Target, a nitroreductase domain-containing protein from Streptomyces: MPKSPLPETQADVLNVIRTRTVLRNYAPETIDDALVDRMLECMLAAPTASNKQAWSFVVVRDPANVRLLRAFSPGIIGTPSFVVVACVDRRLTAGLTGEISRKIYETSKLCVAMAVENLLLSAHALGFGGCPVSSFREEVLRHLLGLPEALEPVLLVPVGRAAQPPTPSDRRDKNEVISYEVWGNRTAEPAA

Starting design, a 64-residue minibinder: MRKVIEQVAREYGILPSDLDFVDKVDLGDNIWYAFDYPKGRIIAEANKDTELVLDTEFYLNGVN

The target site combines a nonpolar patch (L68, A71, F72, P74, V140) with charged residues (R24, R67, R137, E139) and the loop backbone of S134 and S135. The binder covers it with four strands and its C-terminal tail. Every structure here is modelled, and every rise, fall or tie is estimated by computation rather than measured. Each candidate is built on the reference, the best design so far, and compared with it.

The first candidate carries K24L, Y33Q and I43M, and predicted affinity falls sharply. In the starting design, binder I43 rests against target F72, P74 and R137, while binder K24 and Y33 only graze the site. The candidate cannot be placed on the target with confidence, so contacts cannot show which change is responsible.

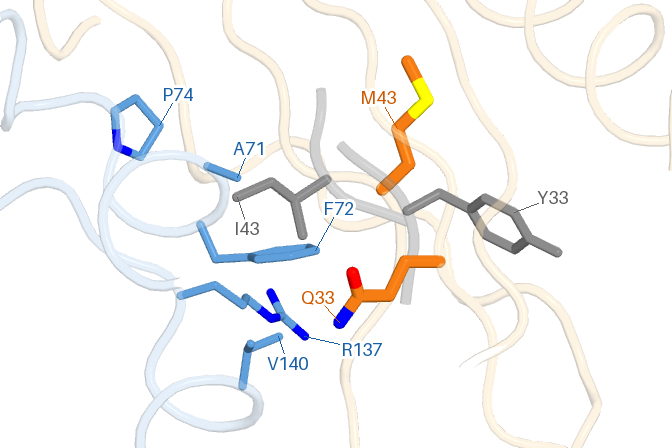
I43M and Y33Q laid onto the reference pose near target F72, P74 and R137, with old side chains gray, new ones orange and target residues blue. Here and below, any dashes link polar atoms that lie close in one sampled model; the text follows the consensus of the predictions, so the two can differ.

With L27G alone, predicted affinity rises. Glycine gives up most of the leucine's contact with target H143, but that histidine now meets binder W32 and hydrogen bonds to the backbone of binder D26. Binder V25 also reaches target V140, while W32 leaves target R137. Removing the side chain may let the strand settle differently. This candidate becomes the reference.

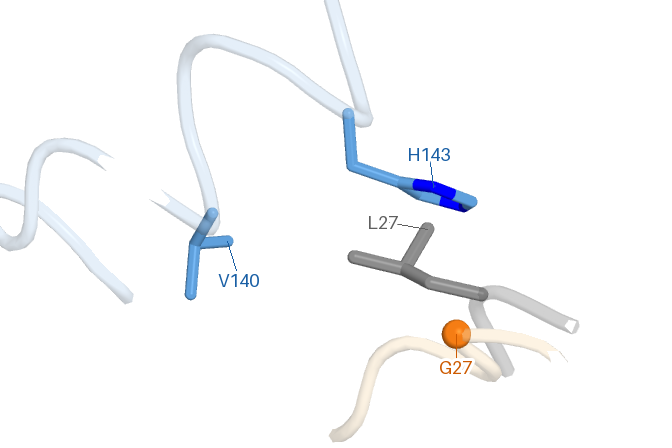
L27G beside target V140 and H143.

Combining A34E, R41W and Y59F brings a large fall in predicted affinity, and no reliable pose emerges. In the reference, binder A34 sits against target A71 and F72, and binder R41 hydrogen bonds to the backbone of target R70 and A71. A buried charge at 34 or the loss of those bonds could be costly. Y59F removes only a hydroxyl from the ring lying over target P74.

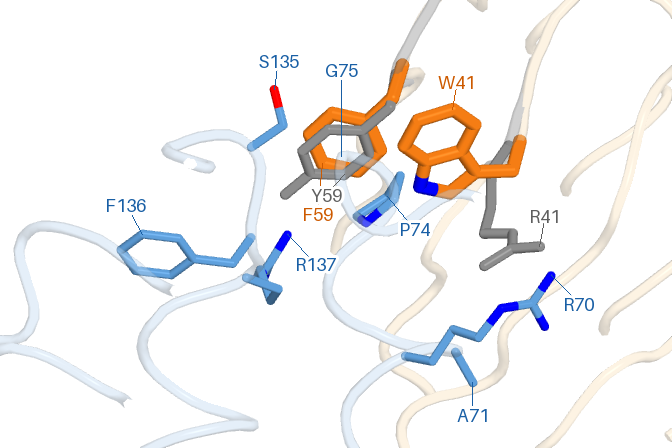
Y59F and R41W laid onto the reference pose near target R70, A71, P74 and S135.

A34P by itself makes predicted affinity fall steeply. Proline still touches target A71 and F72, but binder V22 loses target A71 and binder Y59 loses target F136. Proline has a constrained backbone and no amide hydrogen, so it probably distorts the second strand.

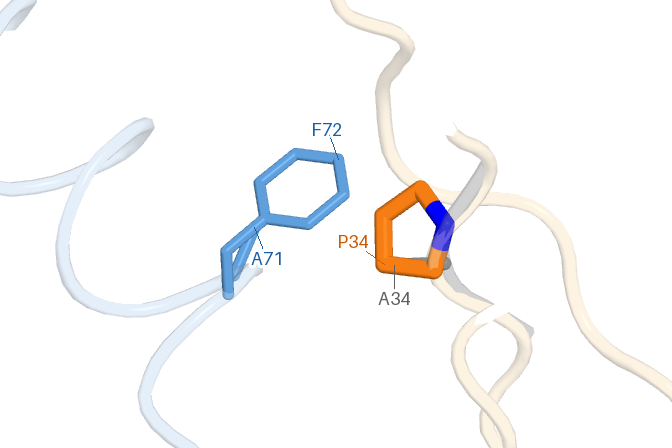
A34P against target A71 and F72.

For D23E, E57Q and Y59I together, predicted affinity falls. Binder E23 lies against target L68, A71 and F72 without the aspartate's salt bridge to target R67. Binder Q57 trades a salt bridge with target R137 for a hydrogen bond to the backbone of target F136, while binder I59 keeps the tyrosine's partners. The lost charge pairs may contribute, though neither is tested alone.

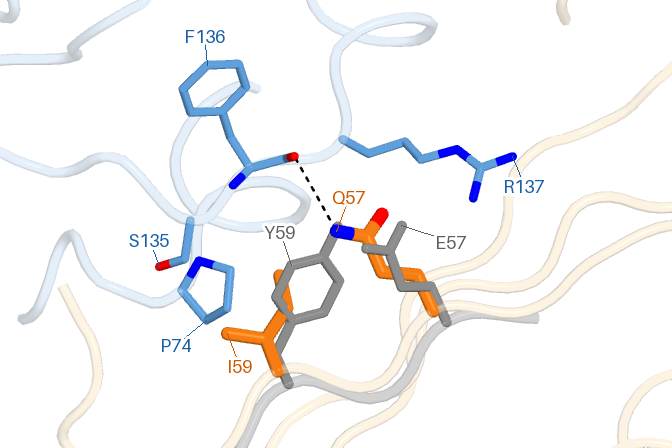
Y59I and E57Q near target P74, F136 and R137.

K24R, V25I and E57A leave predicted affinity about level, and the reference stays. Binder I25 keeps target F72 and exchanges V140 for L68 and L144, while position 24 remains peripheral. Binder A57 cannot form the salt bridge to target R137, so either that bridge is worth little or the new packing offsets its loss.

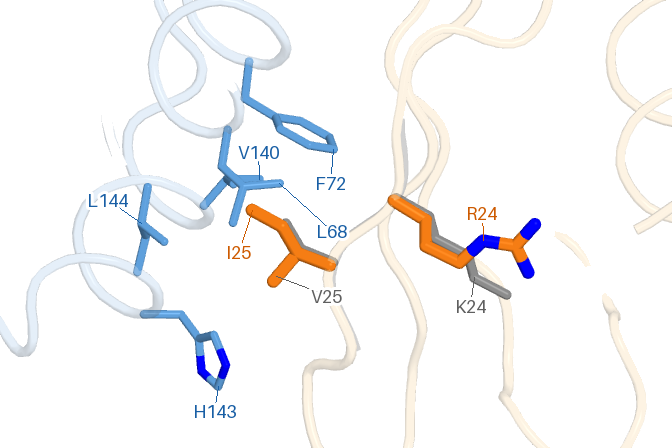
V25I and K24R near target L68, F72 and L144.

Next come D23E, W32K and N64S, and predicted affinity falls a long way. The salt bridge to target R67 disappears again. Binder K32 retains target F72 and V140 but loses the tryptophan's contacts with E139 and H143, and a thin, charged chain is probably poor cover for this patch. Binder S64 keeps hydrogen bonds to target R24, S134 and S135 and adds one to G75.

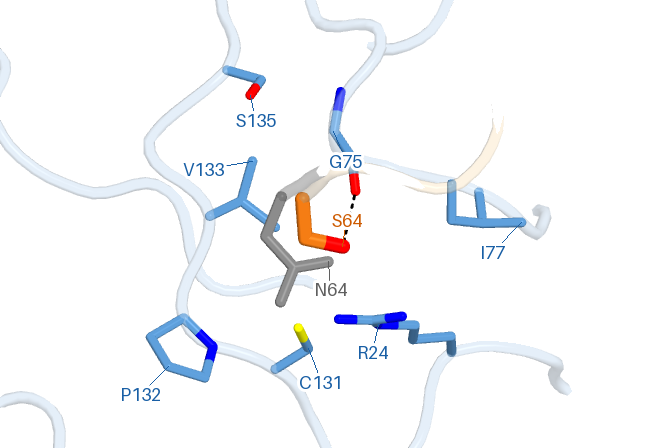
N64S among target R24, G75 and S135.

Pairing W32Y with N64Q makes predicted affinity fall. Binder Y32 gains a hydrogen bond to target E139 but no longer reaches H143. Binder Q64 keeps the backbone pairing with target S134 and S135, yet touches R24 without the asparagine's hydrogen bond. The smaller ring, the lost bond or both could account for the result.

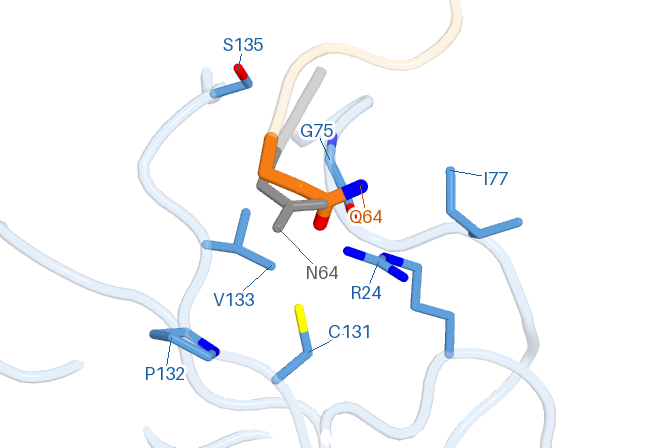
N64Q near target R24, P132 and S135.

When G27I, L60P and N64Q are made together, predicted affinity rises. Binder I27 lies against target V140 and H143, where glycine offers almost no contact. Binder Q64 gives up target R24 to touch C131 and hydrogen bond to the backbone of P132, while binder V63 takes up target R24 through its backbone and meets P74. Binder P60 makes no lasting target contact but may shape the tail. No single change can be credited, and all three pass into the new reference.

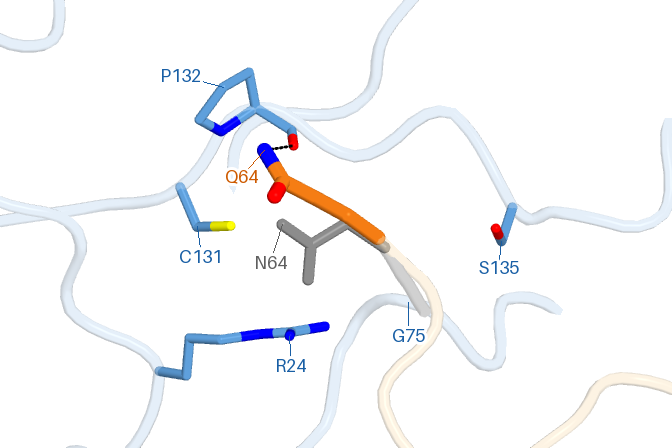
N64Q with target R24, C131 and P132.

I43L with Y59I produces a steep fall in predicted affinity. Binder L43 keeps target F72 but loses P74 and R137, and binder I59 keeps target P74 but loses S135. Binder V63 also lets go of target R24 and P74. Both new residues are hydrophobic, which suggests that side-chain shape matters here.

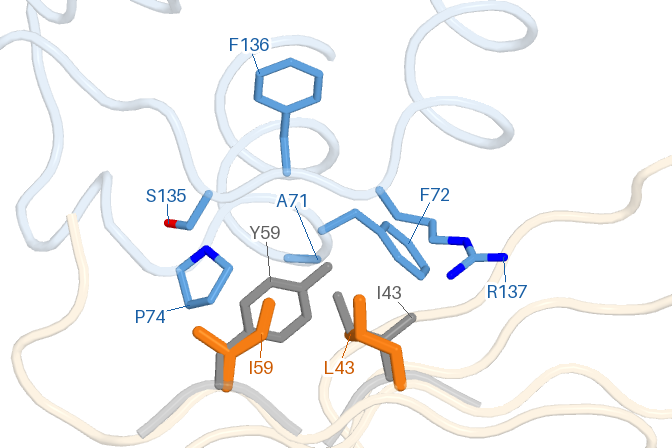
I43L and Y59I facing target F72, P74, S135 and R137.

With W32M and I43M, predicted affinity falls. Binder M43 keeps the isoleucine's partners, but binder M32 loses target E139. Nearby, binder I27 parts from target V140 and binder A34 from target A71. Flexible methionines may support this packing less well, and a new salt bridge from binder E45 to target R137 comes with an unfavorable approach to target E139.

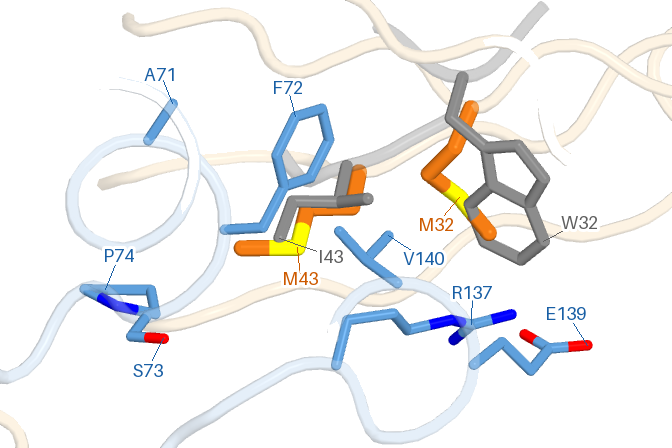
W32M and I43M over target F72, P74, R137 and V140.

The candidate with I27V and A34V shows a large fall in predicted affinity and has no dependable pose. Valine shortens the side chain facing target V140 and H143, and adds bulk where alanine fits against target A71 and F72. Crowding at binder position 34 is plausible but unconfirmed.

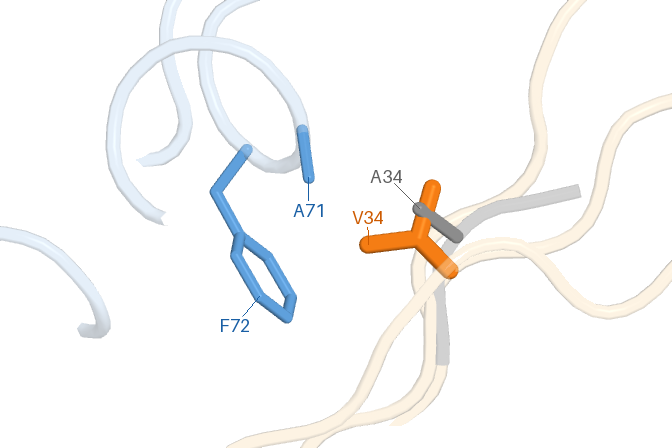
A34V beside target A71 and F72.

Under K39D and D55A, predicted affinity falls. Binder A55 loses the aspartate's salt bridge to target R137, which is the visible cost. Binder position 39 has no stable target contact before or after, although reversing its charge could act indirectly.

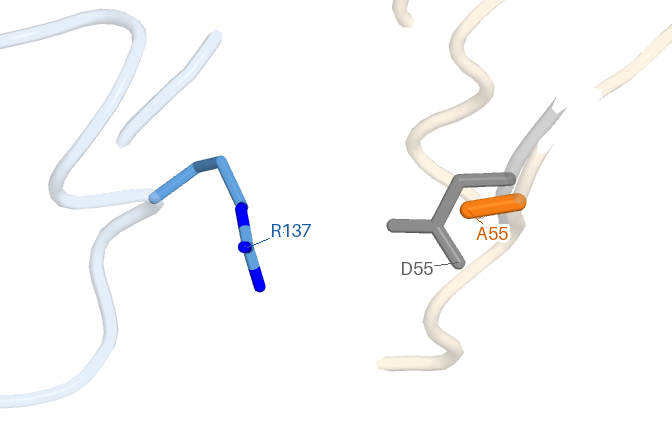
D55A next to target R137.

Y33V and Y59F leave predicted affinity essentially unchanged and are not carried forward. Binder position 33 only brushes target F72 either way. Binder F59 keeps target P74 and S135 and adds R137, suggesting that the ring matters more than its hydroxyl in this reference.

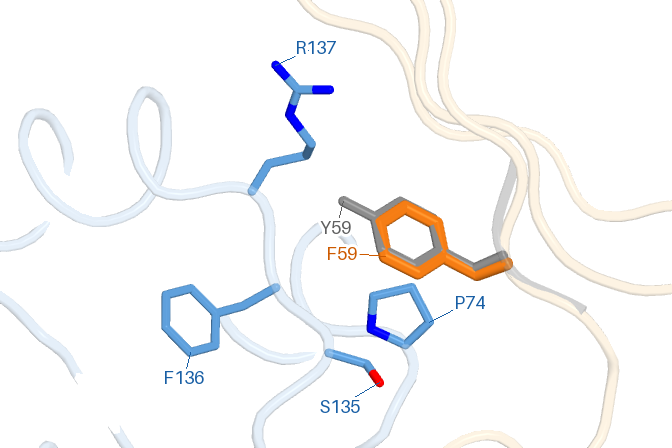
Y59F against target P74, S135 and R137.

With E57W and V63I, predicted affinity rises, and both changes are kept. Binder W57 lies against target R137 without the glutamate's salt bridge, and binder D55 loses its bridge too, while binder Y59 now touches and hydrogen bonds to that arginine. Aromatic rings suit the flat, charged end of arginine, which may explain the gain. Binder I63 keeps the valine's contacts with target R24, P74 and S135 and may also contribute.

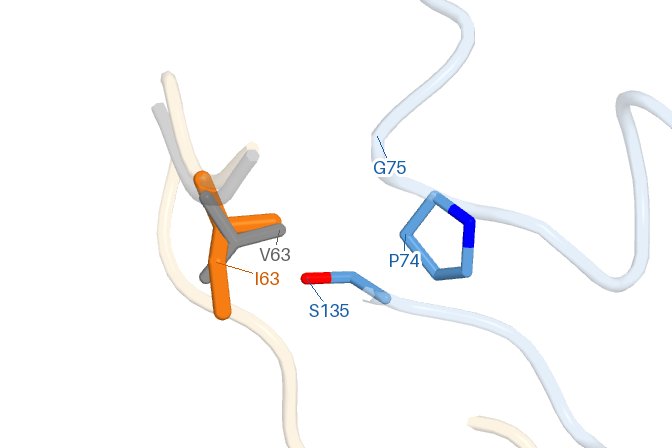
V63I near target P74, G75 and S135.

This last candidate is the best overall, with predicted affinity far above that of the starting design and a confidently modelled interface. It differs from the start by L27I, E57W, L60P, V63I and N64Q.

Final design: MRKVIEQVAREYGILPSDLDFVDKVDIGDNIWYAFDYPKGRIIAEANKDTELVLDTWFYPNGIQ

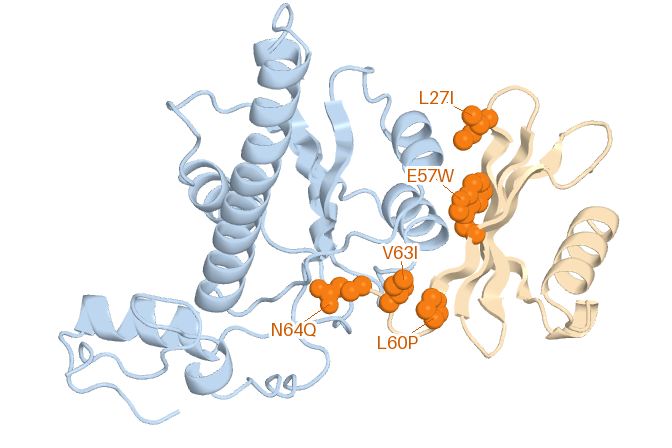
The final complex, with the target pale blue, the binder pale orange and side chains that differ from the start as orange spheres.

The predictions favor a closely fitted nonpolar face over target A71, F72, P74 and V140, with tryptophan at binder position 32, a small alanine at 34, isoleucine at 43 and an aromatic ring at 59. At binder position 27, glycine outranks leucine, and isoleucine appears in a still better combination. The best design also keeps binder D23 paired with target R67, binder R41 bonded to the backbone of target R70 and A71, and the tail backbone bonded to target R24, S134 and S135. Around target R137, the favored arrangement uses binder W57 and Y59 in place of salt bridges.

The predictions argue most directly against proline at binder position 34. On the evidence of combined changes, they also disfavor larger residues there, replacements for W32 or I43, glutamate at 23, isoleucine at 59, and removing D55 without giving target R137 another partner.